The target was bacterial phosphopantetheine adenylyltransferase.

Target sequence: MAVAVYPGSFDPVTNGHIDILERMSGVFDKIIVAVVHNVTKQALFTLDERVELIKESTKHLDNVEVEGFNGLLADFLKEKNVVVIIRGLRSITDFEYESHMSMMNKLLLPEVNTIFVMSDPQYIFVSSSGVKEAALLGGDVKRLVPAAVEKSLLEKYRAGKS

Starting nanobody, numbered sequentially along the chain: DVQLQESGGGLVQAGGSLRLSCAASGSIFSFRIMGWWRQAPGKEREFVARIDRNGEIKLADSVKGRFTISIDSAENTLALQMNRLKPEDTAVYYCFATDDRLYWGQGTQVTVSS

Predicted structure:
């Protein structure tokens, strides 16, 4: 059956990511959301927090699994016996970077193919970094992220002040 | 905020039928996905059915051929027609819907007697 991997940092997951998952859950028999351990950047949320936020936000989807991984995406794909990667595209600037990464992944695992999914127009400007910046500055992110993520952002910035 | 209210649950003999409805406080067409999950006592939640805004339907294998999910635009409701009910269909049935948020109803009890 058709299984795909949706990789990313998801720090945090946004409504743009959920929209892609909802649409792709109708295309594939199963989607594995692969949360990368971000060892080279300071993440706001721990790996476990990011995984749990995605799980909470996708409870309505019967065919979405969420797990973290370390190391190369190609090795994770081999371990899971999956040859399809889902990536979201929000803009034309995403396309050049994402197509380059797609070609690199294909060099590492020749049987892999990347499927690009355009963001719904309402989420084109929604990114994890933009959401964190808006929340830090006191902006309302209610329509940009799932409810669990909104709550967790408030907790992170409240804790940072203490 | 969106409110979801289920109705149509009850007691029915095996082989019978029930029709569940889920009414939404806003336009039903504003949702990306609507559907049903169920939970029997002491068991984990189980997917039943969903429908997206393109009208594409997914049913759990355990209910295929017996259950039908649909949107009633005139009534602004999601419906679940349940035919040839079995005792193992006994559960609380929860409606869900998504827009920028995920919403759940309070649940309606379905009991199928043997």
């Amino acid at each position: 059956m058709a299984v795909a991997v949706y990789p990313g940092s998801f720090d945090p997951v946004t409504n743009g990511h959920i929209d892609i998952l909802e649409r792709m859950s109708g295309v594939f028999d199963k989607i594995i959301v692969a949360v990368v351990h971000n060892v080279t950047k300071q993440a706001l949320f721990t790996l476990d927090e990011r995984v749990e936020l995605i799980k909470e936000s996708t409870k309505h989807l019967d065919n979405v699994e969420v797990e973290g991984f370390n190391g190369l995406l190609a090795d994770f794909l081999k371990e899971k016996n999956v040859v399809v990667i889902i990536r979201g595209l929000r803009s034309i600037t995403d396309f050049e970077y994402e197509s380059h990464m797609s070609m690199m992944n294909k060099l590492l695992l020749p049987e892999v193919n990347t499927i690009f999914v355009m963001s719904d127009p309402q989420y084109i400007f929604v990114s994890s970094s933009g959401v964190k910046e808006a929340a830090l500055l006191g902006g309302d992110v209610k329509r940009l992220v799932p409810a669990a993520v909104e709550k967790s952002l408030l907790e992170k910035y409240r804790a940072g002040k203490s | 905020d969106v409110q979801l209210q289920e109705s149509g649950g009850g007691l029915v003999q095996a082989g019978g039928s029930l029709r569940l409805s889920c009414a939404a406080s806003g336009s039903i067409f504003s949702f990306r996905i609507m559907g049903w999950w169920r939970q029997a006592p002491g068991k984990e939640r189980e997917f039943v059915a969903r429908i997206d805004r393109n009208g594409e339907i997914k049913l759990a294998d355990s209910v295929k051929g017996r259950f039908t999910i649909s949107i009633d635009s005139a009534e602004n409701t999601l419906a679940l027609q349940m035919n040839r009910l079995k005792p193992e269909d006994t559960a609380v049935y929860y409606c869900f819907a998504t827009d920028d948020r995920l919403y759940w109803g309070q649940g309606t009890q379905v009991t199928v007697s043997s």

All structures and binding changes described here were computed predictions, not measurements.

Design 1 made the replacements R53M+L102M in the starting nanobody. R53 in CDR2 had no consistent target contact, while L102 in CDR3 rested against target H60. The pair was predicted to be very harmful and was dropped. No reliable binding pose emerged, and the few original contacts did not explain so large an effect.

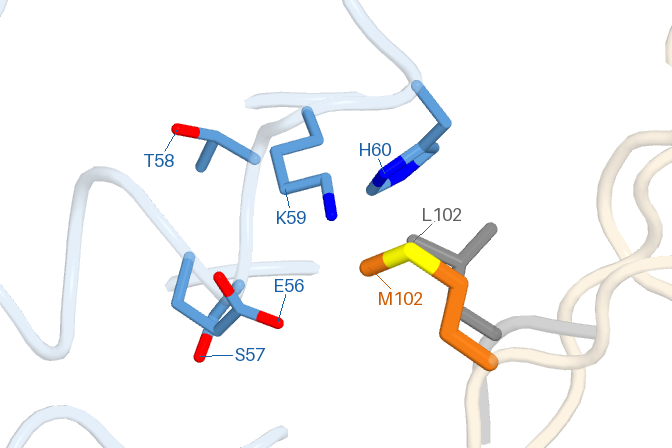
L102M near target K59 and H60, with the old side chain in gray, the new one in orange and target residues in blue. Throughout, dashed lines are the polar contacts of just the one model drawn; only those that persist from model to model count as bonds in the text.

Design 2 carried R32I+F96I. In CDR1, R32 had formed a salt bridge with target E22 and a hydrogen bond to Y123; in CDR3, F96 had packed against target H60. These replacements were predicted to destabilize the complex greatly and were discarded. The nanobody could not be placed with confidence, possibly because isoleucine offered neither arginine's charge nor phenylalanine's flat ring.

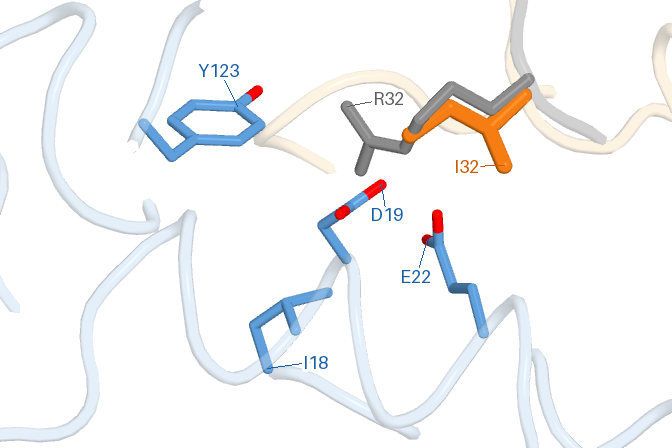
R32I, overlaid on the earlier pose, beside target D19, E22 and Y123.

Design 3, F96W+T98N, altered two CDR3 residues that both lay against target H60. It was predicted to stabilize the complex and became the running best. Both new side chains still touched H60, and N98 added hydrogen bonds to target E22 and H60. Binder R32 also gained a salt bridge with target D19. Asparagine's amide plausibly suited this polar patch, although neither replacement was tested alone.

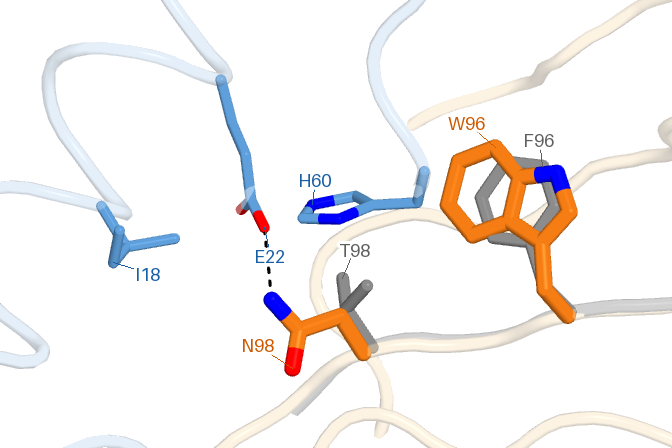
F96W+T98N with target I18, E22 and H60.

Design 4 applied N98F+R101S to CDR3. N98 had hydrogen-bonded to target E22 and H60. R101 had paired with target E150, packed against K142 and A147, and bonded to the backbone of K142 and V145. The prediction was a strongly destabilized complex, so design 3 stayed. No dependable pose was found; losing polar contacts at both sites was a likely cause.

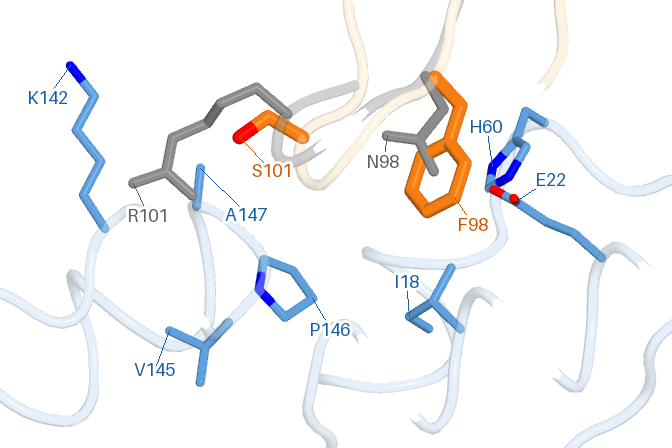
N98F+R101S, overlaid on the earlier pose, near target E22, H60, K142 and A147.

In design 5, R50A+R101P replaced that same CDR3 arginine along with R50 in CDR2, which had touched and hydrogen-bonded to target S25. Predicted to be highly harmful, the pair was not kept. The binding geometry was uncertain. Neither new side chain could reproduce arginine's hydrogen bonds, and proline may also have distorted the loop.

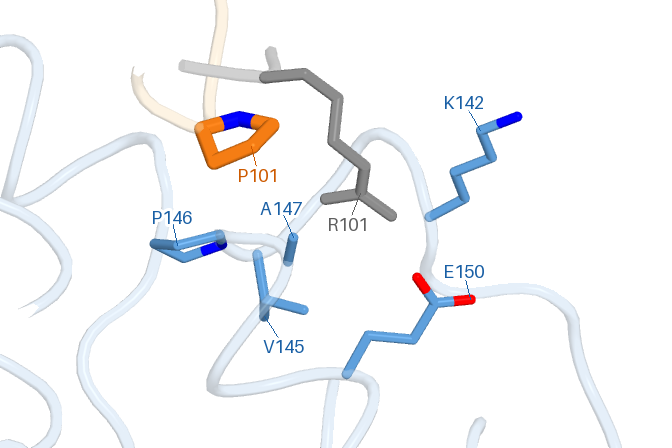
R101P, overlaid on the earlier pose, beside target K142, A147 and E150.

Design 6, S30R+W96F, changed a CDR1 serine without a steady target partner and restored phenylalanine where W96 had met target H60. The combination was predicted to be helpful and became the running best. R30 made no lasting contact, and F96 still met H60. Binder R50 gained a salt bridge with target D62, while binder R101 lost its bond to target V145. The contacts did not clearly explain the gain, but tryptophan appeared dispensable.

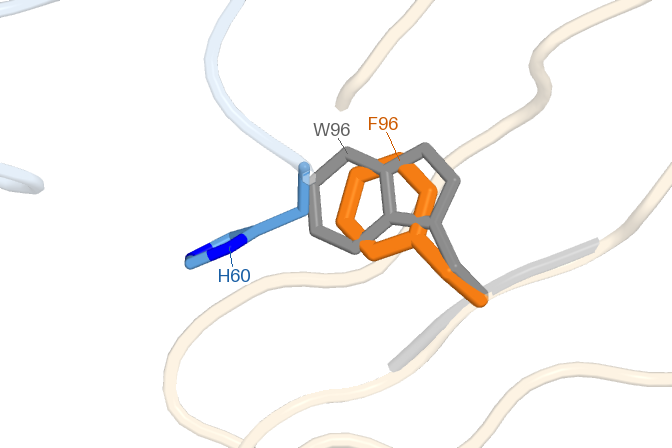
W96F next to target H60.

Design 7 introduced D52Y+E56L at two acidic CDR2 positions, neither in regular contact with the target. It was predicted to stabilize the complex and was carried forward. Y52 hydrogen-bonded to target S25 and the G26 backbone, and both new residues packed against G26. Binder R50 traded one bond to target S25 for contacts with L61 and N63. The pair probably widened the interface, and removing two negative charges may have eased the approach to an acidic surface.

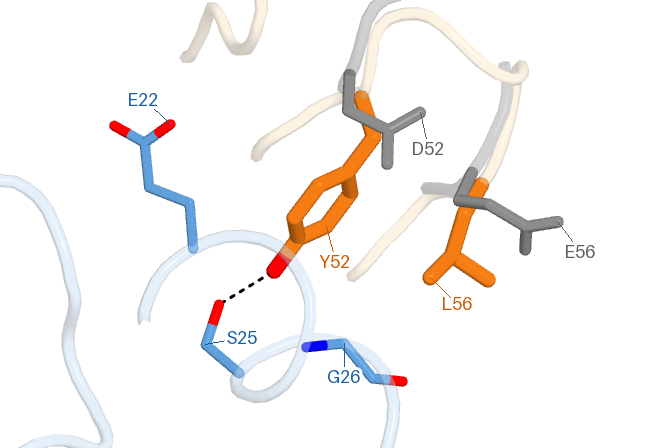
D52Y+E56L with target E22, S25 and G26.

Design 8 combined I33S+D99Y. I33 in CDR1 had leaned on target E22, whereas D99 in CDR3 had only grazed target Y123. A large destabilization was predicted, leaving design 7 as the running best. S33 hydrogen-bonded to target E22, and Y99 scarcely reached target R143. However, binder R32 lost its salt bridge with E22, and binder D100 its bond to Y123, suggesting that the new hydrogen bond did not offset a disturbed network.

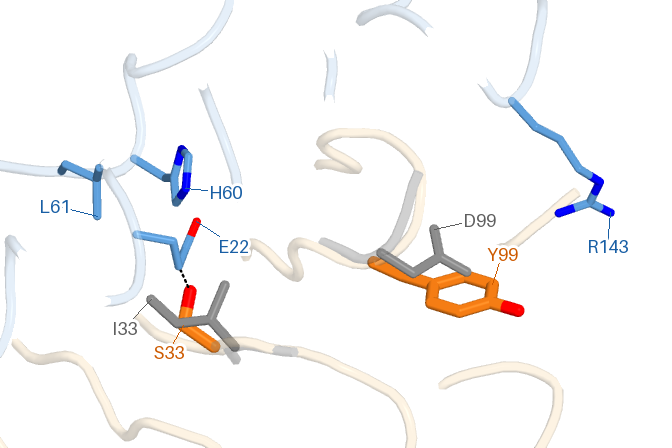
I33S+D99Y among target E22, H60, L61 and R143.

Design 9, I33Y+D100K, again replaced the isoleucine beside target E22. D100 in CDR3 had formed a salt bridge with target R143 and hydrogen bonds to Y123 and, through its own backbone, N15. The design was predicted to be very harmful and was set aside. It gave no trustworthy pose. Lysine may have been repelled by R143, and tyrosine may have crowded E22.

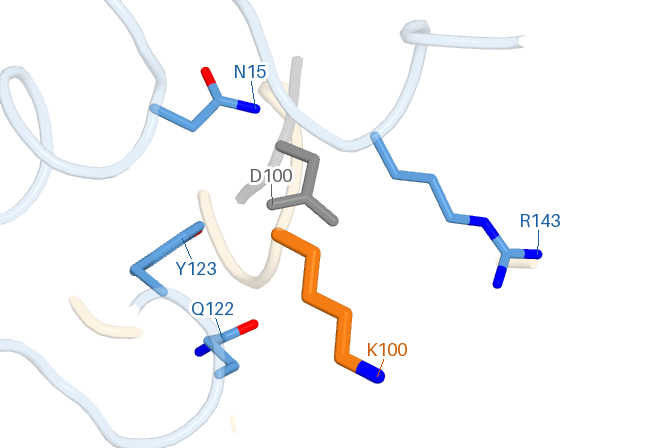
D100K beside target N15, Q122, Y123 and R143.

Design 10 tested F29S+N98T. F29 in CDR1 had no persistent target contact, and N98 had hydrogen-bonded to target E22. The pair was predicted to be harmless but brought no clear gain, so it was not adopted. T98 kept the bond to E22 and touched target H60, suggesting that either small polar side chain could serve here.

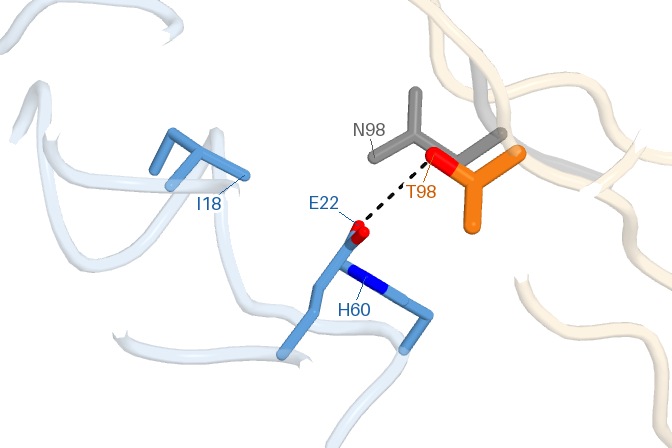
N98T with target I18, E22 and H60.

In design 11, R50I+D100K removed the aspartate paired with target R143 and the CDR2 arginine that had spanned target S25, L61, D62 and N63. These replacements were predicted to destabilize the complex severely and were dropped. No pose could be assigned reliably. The loss of salt bridges in both loops was a plausible reason, though the charge reversal was never tested alone.

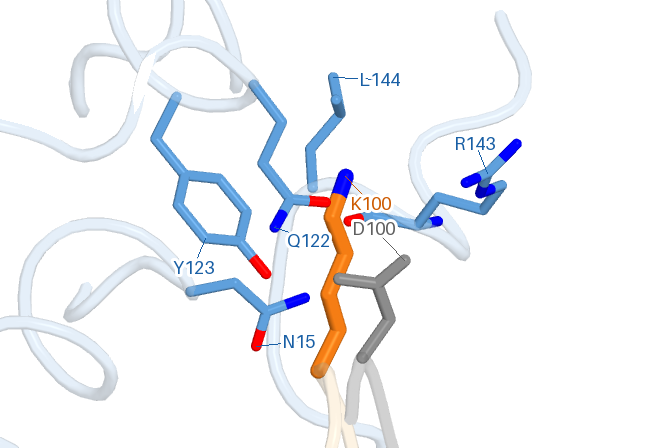
D100K, overlaid on the earlier pose, near target N15, Y123 and R143.

Design 12 carried Y52E+L102I. Y52 had engaged target S25 and G26, and L102 had lain against target H60. The changes were predicted to be markedly harmful and were not retained. E52 only brushed G26, and binder R50 lost its contacts with target L61 and N63. Because I102 still packed against target H60 and also reached S57, the CDR2 losses seemed the likelier cause, though an effect of isoleucine's different shape was not excluded.

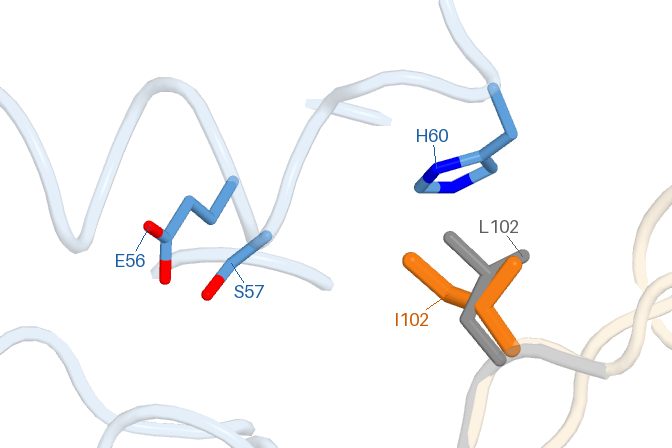
L102I beside target E56, S57 and H60.

Design 13, R32H+F96T, replaced the arginine bonded to target D19, E22 and Y123 and the ring resting on target H60. The complex was predicted to be greatly destabilized, and the running best was unchanged. H32 made only glancing contact with target E22, Q122 and Y123, as did T96 with H60. Framework W37 and R45 also lost hydrogen bonds to the target backbone. Both new side chains were probably too short, and histidine would be mostly uncharged.

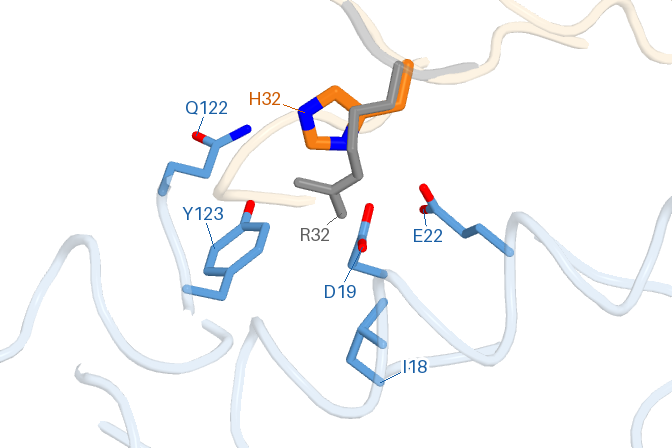
R32H among target D19, E22, Q122 and Y123.

Design 14 made F96N+N98L, where F96 had touched target H60 and N98 had bonded to target E22. It was predicted to be strongly harmful and was discarded. The pose remained unresolved. Position 96 had lost its aromatic surface and position 98 its hydrogen-bonding side chain, either of which could have mattered.

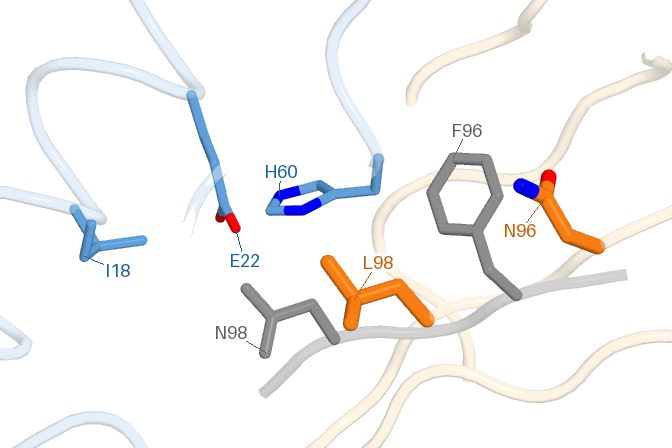
F96N+N98L with target I18, E22 and H60.

Design 15 introduced I33K+R101Q. I33 had packed against target E22, while R101 had lain along target K142 and A147 and paired with E150. The replacements were predicted to destabilize the complex sharply and were not kept. No convincing pose was obtained. Glutamine could not form the salt bridge, and lysine, despite its complementary charge, may have fitted poorly beside E22.

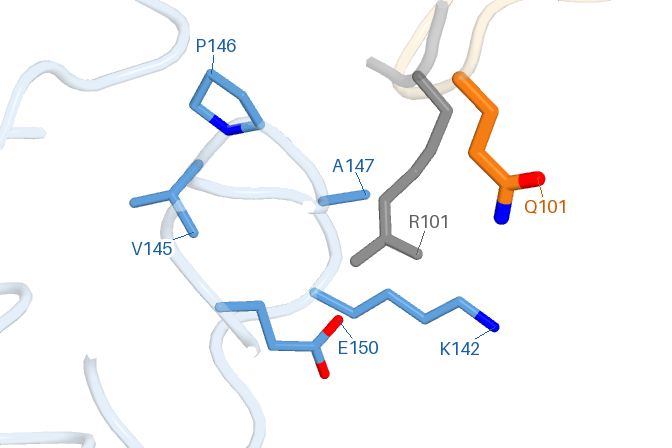
R101Q near target K142, A147 and E150.

The overall best was design 7, which differed from the start by S30R+D52Y+E56L+T98N. Together these replacements were predicted to stabilize the complex greatly, and the interface was modelled with confidence.

Final sequence: DVQLQESGGGLVQAGGSLRLSCAASGSIFRFRIMGWWRQAPGKEREFVARIYRNGLIKLADSVKGRFTISIDSAENTLALQMNRLKPEDTAVYYCFANDDRLYWGQGTQVTVSS

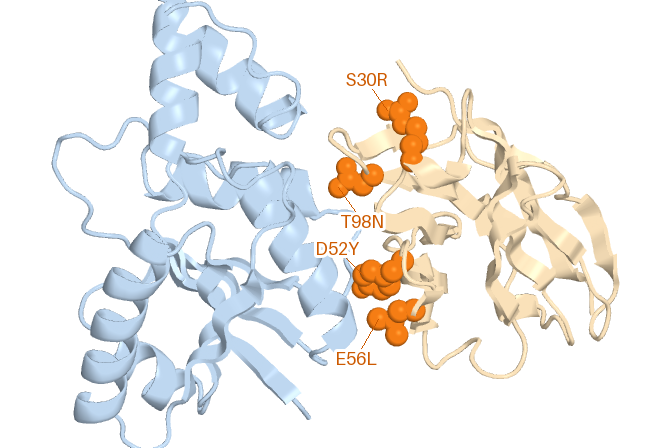
The final complex, with the target in pale blue, the binder in pale orange and side chains that differ from the start as orange spheres.

Because replacements always came in pairs, preferences at single positions remained inferences. The predictions favored complementary charges: binder R32 against target D19 and E22, binder R50 against target D62, binder R101 against target E150, and binder D100 against target R143. Around target E22 and H60, they favored a binder with isoleucine at 33, an aromatic ring at 96, a small polar residue at 98 and leucine at 102. Binder Y52 and L56 extended the interface over target S25 and G26. Binder W37, R45, F47, K58 and W104 contacted the target's K59–D62 loop but were never varied. The predictions disfavored designs that removed or reversed the paired charges, put a non-aromatic residue at 96 or a large hydrophobic one at 98, or placed an acidic side chain at 52.